Substitutions in a nanobody directed at an Agromyces MmcQ/YjbR family protein

The site on the MmcQ/YjbR family DNA-binding protein from Agromyces posed a problem of mixed chemistry. Acidic, basic and nonpolar side chains lay close together on its helices, strands and loops, so a binder had to cover hydrophobic surface without leaving buried charges unpaired. All structures and effects described here came from computational prediction, not from measurement.

Target sequence: MAVIDDVQALGAELERSYHATVRGRLKFRVGQMVYVAFSLDQRVMGFAFPKEERAALVAGNPRKFQMPSDSDLRFNWVHADLVALEPAEARELVVDAWRMVVPAKISRAYDLAHPAGPQ

Starting nanobody sequence: EVQLLESGGGEVQPGGSLRLSCAASGFTLSDFMNSWYRQAPGKQREWVSTILFSGSTYYAESVKGRFTISRDNAKNTLYLQMSSLRAEDTAVYYCAAYRAAGDLSNLISYWGQGTLVTVKP

Computed backbone of the complex, before any changes:
Amino acid sequence: MAVIDDVQALGAELERSYHATVRGRLKFRVGQMVYVAFSLDQRVMGFAFPKEERAALVAGNPRKFQMPSDSDLRFNWVHADLVALEPAEARELVVDAWRMVVPAKISRAYDLAHPAGPQ
Amino acid sequence: EVQLLESGGGEVQPGGSLRLSCAASGFTLSDFMNSWYRQAPGKQREWVSTILFSGSTYYAESVKGRFTISRDNAKNTLYLQMSSLRAEDTAVYYCAAYRAAGDLSNLISYWGQGTLVTVKP
């Protein structure tokens, strides 16, 4: 089962990515774009994910994933319960969310340096 | 210039197998998140499977254990291996590729024209 410590370092290590804290909630950002965010109790991870696929993802995996709040429905965003994820799975979701928000040349450079994927 | 082209559809008996292909041109498929969707006559388009940038895979509950998504980066081609086919799998199958377009409210998305799979009674 995953905890925030399993993914926290990625939010500062991925190129162009940095930590921000907004009203006590940790976020991973590229420029002005938040691509990962955590709940105050750090049990829920929100992350960038195609909105056309998220309802079906949630329906097929209801213990892992949840729909975002109504105010976030317009964004390509979904929630995960960290304890329902394996640490490697949580890390892969973070890196994939980051790949969605950086230019392809940056994500490709990461892939060349990490052929086995995130650890 | 940008194109996704599905192939491999056809008629098959229940319990049969097919492999669908989706060839990408004008862009690198592995720079995008890749998915298969399907649409049966008179129904809404439904998600089938996604392969993440990392190669991790997710499946709709109705196809788990029967379908396998994969990608061949050297051929710039996405695949869907379908087995144990059932009448309810009859649909036009589409591939799609997604990437963010500068913010999270928009995606760059490319779609194929579809390939028909018919599972005969």
């Amino acid at each position: 089962m995953a905890v925030i410590d399993d993914v926290q370092a990625l939010g500062a290590e991925l190129e162009r990515s940095y930590h921000a804290t907004v009203r006590g909630r940790l976020k991973f950002r590229v420029g002005q774009m938040v691509y990962v965010a955590f709940s105050l109790d750090q049990r829920v991870m929100g992350f960038a994910f195609p909105k056309e696929e998220r309802a079906a993802l949630v329906a097929g995996n209801p213990r892992k994933f949840q729909m975002p709040s109504d105010s976030d429905l317009r964004f390509n965003w979904v929630h995960a319960d960290l304890v329902a994820l394996e640490p490697a799975e949580a890390r892969e979701l973070v890196v994939d969310a980051w790949r969605m928000v950086v230019p392809a040349k940056i994500s490709r450079a990461y892939d060349l340096a990490h052929p086995a994927g995130p650890q | 210039e940008v194109q996704l082209l599905e192939s491999g559809g056809g008629e098959v008996q229940p319990g049969g197998s097919l492999r669908l292909s989706c060839a990408a041109s004008g862009f690198t498929l592995s720079d995008f998140m890749n998915s298969w969707y399907r649409q049966a006559p008179g129904k809404q388009r439904e998600w089938v499977s996604t392969i993440l940038f990392s190669g991790s895979t997710y499946y709709a509950e109705s196809v788990k254990g029967r379908f396998t998504i994969s990608r061949d980066n050297a051929k710039n081609t996405l695949y869907l291996q379908m087995s144990s086919l059932r009448a309810e799998d009859t649909a036009v199958y589409y591939c799609a590729a997604y990437r963010a377009a500068g913010d999270l409210s928009n995606l760059i998305s490319y779609w194929g024209q579809g390939t028909l799979v018919t599972v005969k009674p």

Residues were numbered sequentially along each chain, without an antibody numbering scheme. Each mutant was compared with the parent, meaning the best design at that point.

Leu107Tyr, in CDR3 of the binder, was predicted to be deleterious. The leucine had rested against target Pro50, Asn76 and Met100, whereas the mutant could not be placed reliably on the target. A larger, rigid ring may have fitted this space poorly, and leucine was retained.

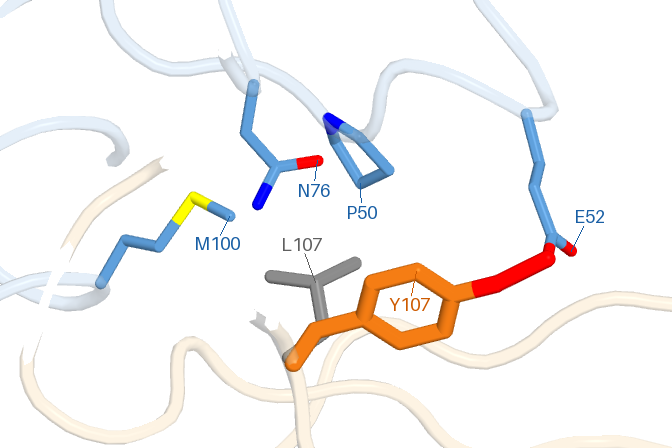
Binder Leu107Tyr, with the old side chain in gray, the new one in orange, and target Pro50, Glu52, Asn76 and Met100 in blue. Each close-up shows one of several predicted models, with close polar atoms joined by dashes; the text counts only contacts that most of the models share.

Asp31Phe, in CDR1, was predicted to be neutral. The aspartate had touched target Ala104 and formed a salt bridge with target Arg108. Phenylalanine lay against both, while binder Leu104 lost contact with target Phe75. Nonpolar packing possibly made up for the missing ion pair, and the parent stayed as it was.

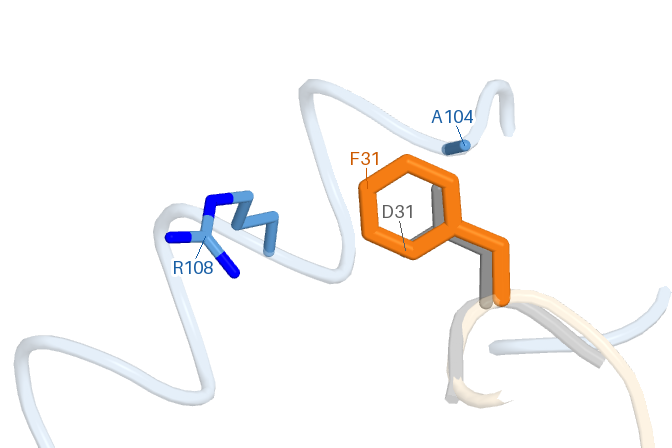
Binder Asp31Phe beside target Ala104 and Arg108.

Computed binding went down with Tyr58Arg in CDR2. The tyrosine had packed against target Leu57 and Phe65 and hydrogen-bonded to target Glu89. No dependable arrangement emerged for the mutant. Arginine can pair with a glutamate, but it was probably a poor replacement for the ring on this hydrophobic patch.

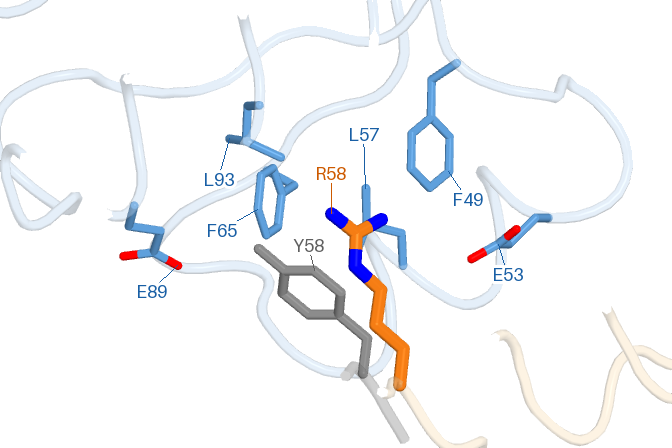
Binder Tyr58Arg among target Phe49, Leu57, Phe65, Glu89 and Leu93.

Leu104Gly, in CDR3, was predicted to be harmless. Glycine gave up the leucine's packing against target Met33, Ala48, Phe75 and Trp77 but kept part of its backbone hydrogen bonding to target Asn76. Binder Tyr98 gained packing against target Glu53 as binder Trp47 lost it, and the backbone bond between binder Ala100 and target Met100 disappeared. The leucine side chain apparently mattered less than its contacts suggested, although it stayed in the parent.

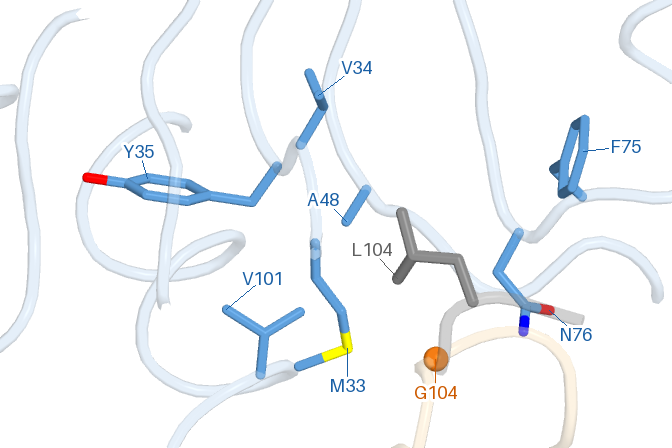
Binder Leu104Gly with target Met33, Ala48, Phe75 and Asn76.

The calculation disfavored Phe53Glu in CDR2. Phenylalanine had lain across target Asp96, Arg99 and Met100, with its backbone hydrogen-bonded to that aspartate. The mutant's position on the target was uncertain. Repulsion between the new carboxylate and target Asp96 was a plausible cause.

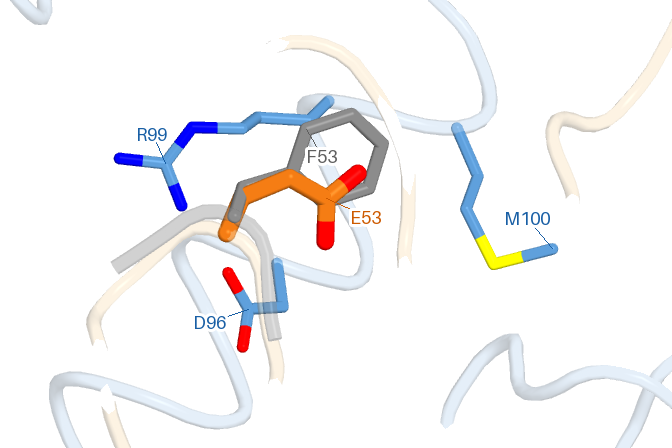
Binder Phe53Glu near target Asp96, Arg99 and Met100.

Phe53Gln, at the same position, left computed binding about level and was not adopted. Glutamine lost the contacts with target Asp96 and Met100 but packed against and hydrogen-bonded to target Arg99 and Asp111. Binder Met33, Tyr58 and Lys64 gained contacts with target Met100, Leu93 and Asn61, respectively, while binder Leu104 parted from target Phe75. Since glutamine and glutamate are similar in size, the earlier penalty probably came from the charge more than from losing the ring.

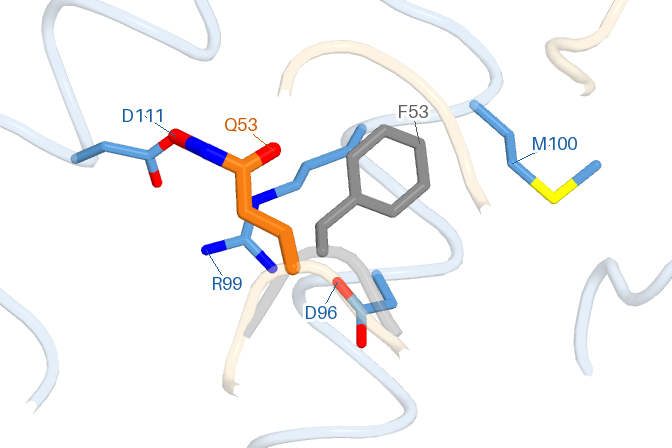
Binder Phe53Gln near target Asp96, Arg99, Met100 and Asp111.

Tyr98Lys, in CDR3, was computed to be strongly favorable. The tyrosine had only grazed target Pro50 and Glu53, whereas lysine packed against that proline and formed a salt bridge with target Glu52. The same glutamate also gained packing from binder Tyr37 and a salt bridge from binder Arg45, both in the framework. The benefit likely came from engaging a previously unused acidic group with complementary charge. This mutant became the parent.

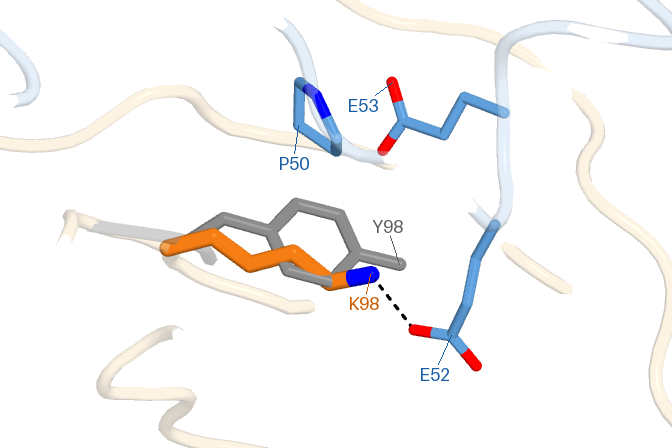
Binder Tyr98Lys with target Pro50, Glu52 and Glu53.

Ala100Phe, also in CDR3, was predicted to be harmful. Alanine had sat against target Met100 and Val101, sharing a backbone hydrogen bond with the methionine. Phenylalanine kept that bond and touched target Ala48, Phe49, Asn76 and Met100. However, target Asn76 lost its main-chain pairing with binder Leu104 and its packing with binder Leu107, suggesting that the ring made room for itself at the expense of the rest of the loop.

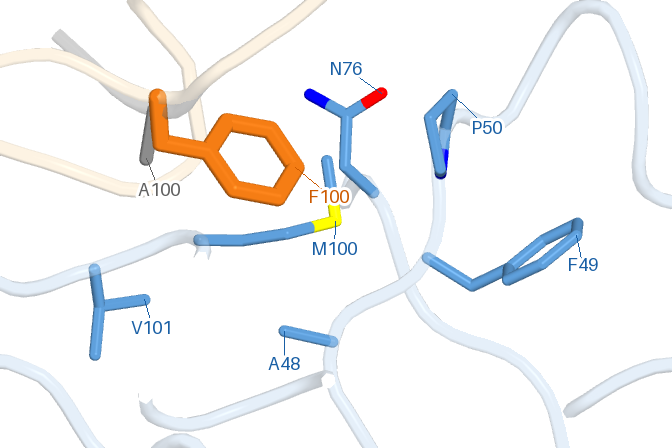
Binder Ala100Phe among target Ala48, Phe49, Asn76, Met100 and Val101.

With Ser54Lys in CDR2 and Ala100Tyr and Asp103Met in CDR3, computed binding went down sharply. Binder Ser54 had hydrogen-bonded to target Glu92 and Asp96, but lysine engaged only the glutamate, through its backbone and by packing. Tyrosine extended beyond the alanine's contacts to target Ala48, Phe49 and Asn76, bonding to the phenylalanine's backbone. Binder residue 103 scarcely reached target Met33 in either form. Binder Leu104 shifted from target Ala48 to target Met33, and binder Ser56 gained a backbone bond to target Glu92. Crowding at binder position 100 would agree with the previous mutant, but the three effects could not be separated.

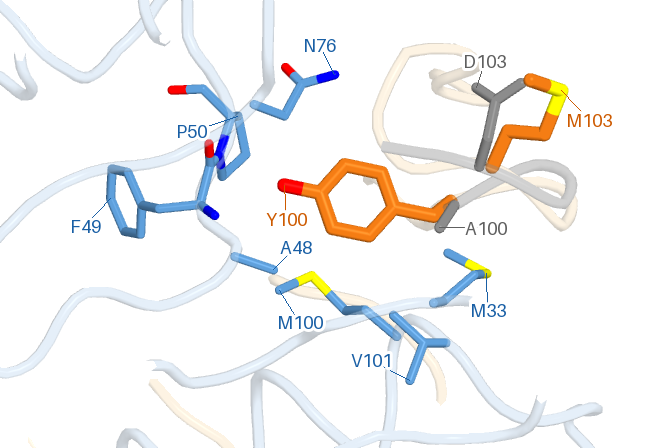
Binder Ala100Tyr and Asp103Met with target Met33, Ala48, Phe49, Asn76 and Met100.

Leu52Val, in CDR2, was neither favored nor disfavored by the calculation. Both side chains rested against target Asp96, so the shorter aliphatic group seemed sufficient for this contact. The parent kept its leucine.

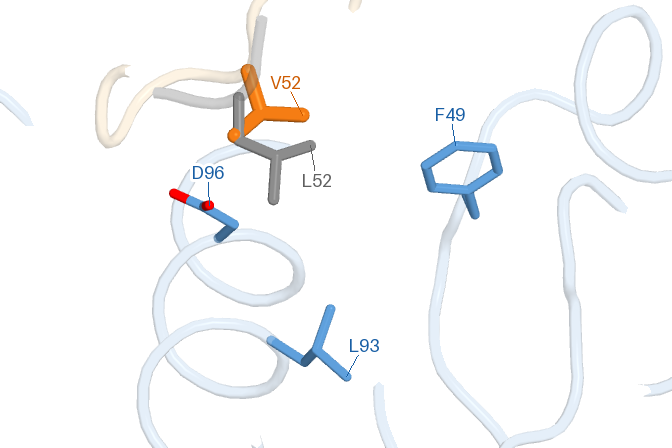
Binder Leu52Val beside target Phe49, Leu93 and Asp96.

The combination of Ser35Gly, Leu52Ile and Leu107Trp, one in each CDR, was predicted to be highly deleterious. In the parent, the serine had hydrogen-bonded to target Glu53, binder Leu52 had touched target Asp96, and binder Leu107 had met target Pro50 and Asn76. The mutant gave no trustworthy complex. Given the earlier single substitutions, the bulky tryptophan or the missing hydroxyl seemed a likelier cause than the isoleucine, though none was tested alone.

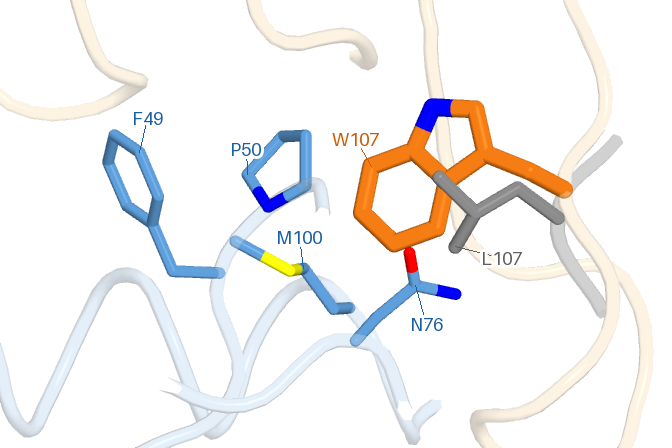
Binder Leu107Trp with target Phe49, Pro50, Asn76 and Met100.

Ser35Tyr, in CDR1, was computed to be strongly unfavorable. The serine had supplied a short hydroxyl-bearing side chain to target Glu53, alongside binder Tyr37 and Thr50. The mutant's binding mode was unresolved. Tyrosine holds its hydroxyl much farther from the backbone and probably could not fit within this polar cluster.

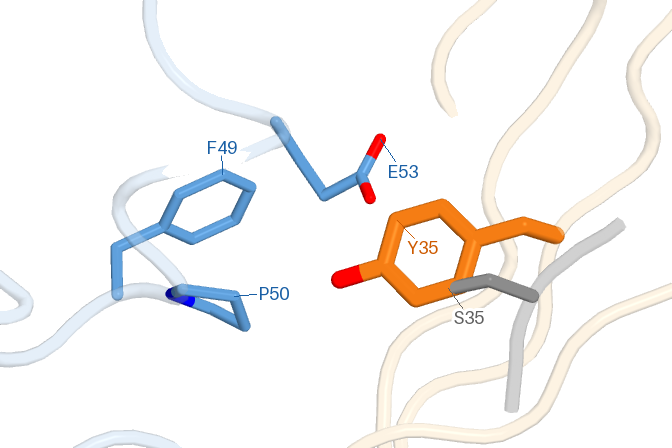
Binder Ser35Tyr near target Phe49, Pro50 and Glu53.

With Ser56Arg in CDR2, computed binding went up markedly. The serine's hydrogen bond to target Glu92 gave way to a salt bridge, and the longer side chain also lay against target Glu89. A flexible cation appeared well suited to this acidic helix face, and the mutant became the parent.

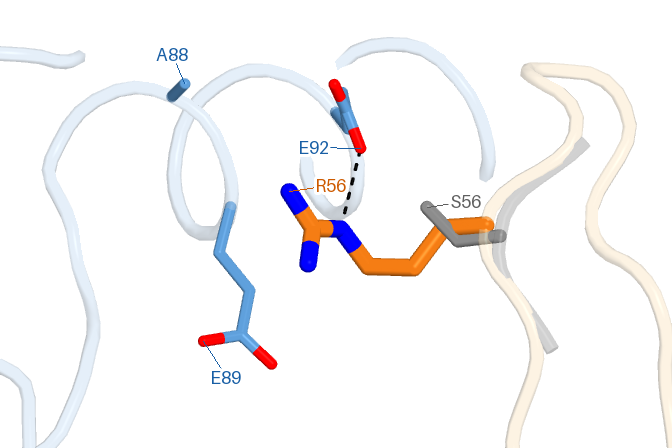
Binder Ser56Arg beside target Ala88, Glu89 and Glu92.

Thr50Tyr, in CDR2, was disfavored by the calculation. It exchanged a hydrogen bond to target Glu53 for packing against target Phe49. Binder Leu52 gained contact with target Glu92 and Leu93, but binder Met33 lost target Phe49, and binder Tyr37 and Arg45 both lost target Glu52. The added packing apparently did not repay the disturbance around the adjacent glutamates.

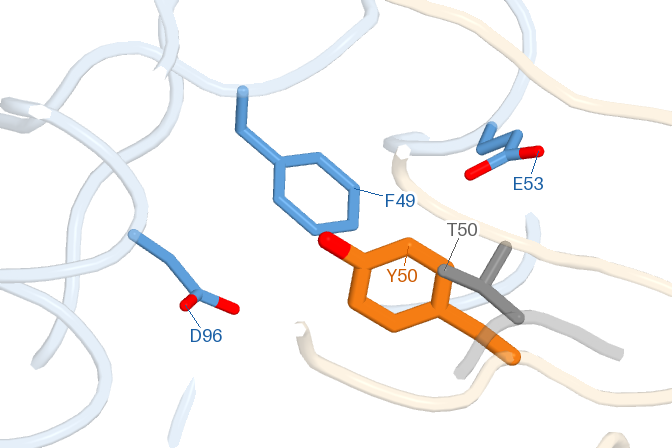
Binder Thr50Tyr with target Phe49, Glu53 and Asp96.

Ser54Trp and Arg56Ser in CDR2, together with Arg99Lys in CDR3, were predicted to be beneficial. Tryptophan kept the serine's packing against target Glu92 and reached target His114, Gly117 and Pro118 near the C terminus, while its backbone bonded to that glutamate instead of target Asp96. Restoring binder Ser56 removed the salt bridge to target Glu92 and the contact with target Glu89, but the serine and binder Gly55 now hydrogen-bonded to target Glu92. Binder Leu52 also gained packing against target Glu92 and Leu93.

Binder Lys99 preserved the arginine's hydrogen bonds to the backbone of target Arg99 and Val102 and packed against target Met100 in place of target Ala104. Binder Ser105 lost contact with target Phe75. The surface covered by the indole may have helped outweigh the lost ion pair, but no single substitution could be credited. All three were carried forward.

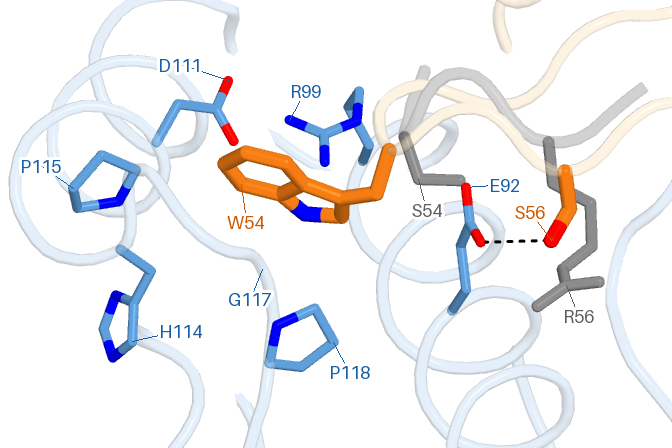
Binder Ser54Trp and Arg56Ser with target Glu92, His114, Gly117 and Pro118.

Asp31Tyr, Leu52Tyr and Leu107Thr, spanning the three CDRs, were together predicted to be very harmful. Binder Asp31 had paired with target Arg108, binder Leu52 had lain against target Glu92, Leu93 and Asp96, and binder Leu107 had touched target Pro50 and Asn76. The mutant complex was too uncertain for its contacts to explain the result. Because an aromatic residue had been tolerated at binder position 31, the replacement of either leucine was the more likely cause.

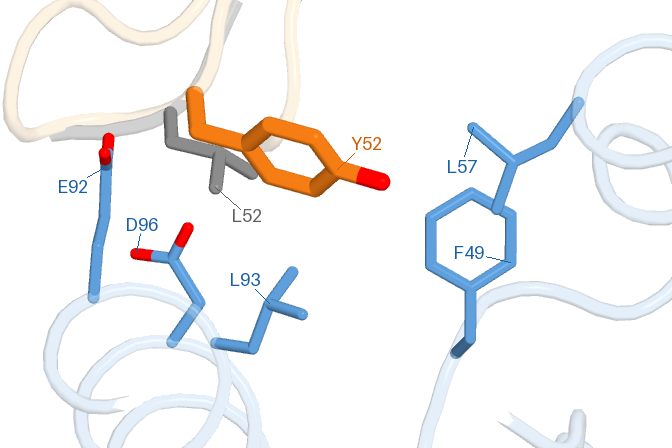
Binder Leu52Tyr among target Phe49, Leu57, Glu92, Leu93 and Asp96.

The best design overall was the parent produced by Ser54Trp, Arg56Ser and Arg99Lys. It differed from the starting nanobody by Ser54Trp, Tyr98Lys and Arg99Lys, its computed binding was far better, and its interface was predicted with confidence.

Final nanobody sequence: EVQLLESGGGEVQPGGSLRLSCAASGFTLSDFMNSWYRQAPGKQREWVSTILFWGSTYYAESVKGRFTISRDNAKNTLYLQMSSLRAEDTAVYYCAAKKAAGDLSNLISYWGQGTLVTVKP

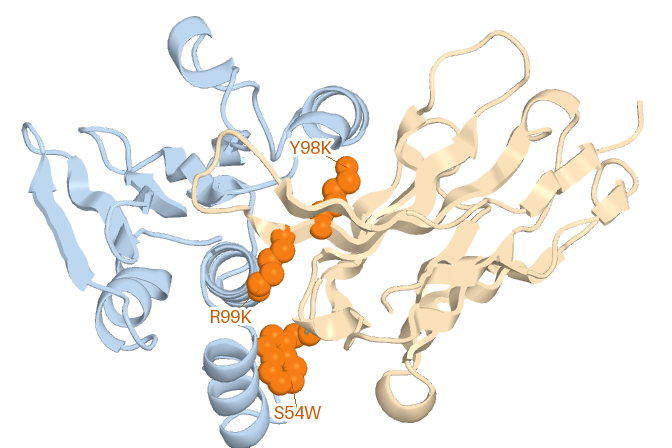
The final complex, with the target in pale blue, the binder in pale orange, and side chains that differ from the start as orange spheres.

Overall, the predictions favored a binder that supplied partners for the target's acidic groups. Target Glu52 was best served by lysine at binder position 98, supported by binder Tyr37 and Arg45, and target Glu53 by small hydroxyl side chains at binder positions 35 and 50. Around target Glu92, arginine at binder position 56 was favored, although binder Trp54, Ser56 and Lys99 in combination ranked higher still. For the nonpolar patches, the predictions favored tyrosine at binder position 58, a small residue such as alanine at 100 and leucine at 107.

Binder positions 31, 52 and 104 tolerated phenylalanine, valine and glycine, respectively, and binder position 53 accepted either phenylalanine or glutamine. The predictions argued against a negative charge at binder position 53, arginine at 58, and aromatic bulk at 35, 50, 100 or 107, even where a larger side chain made new contacts of its own.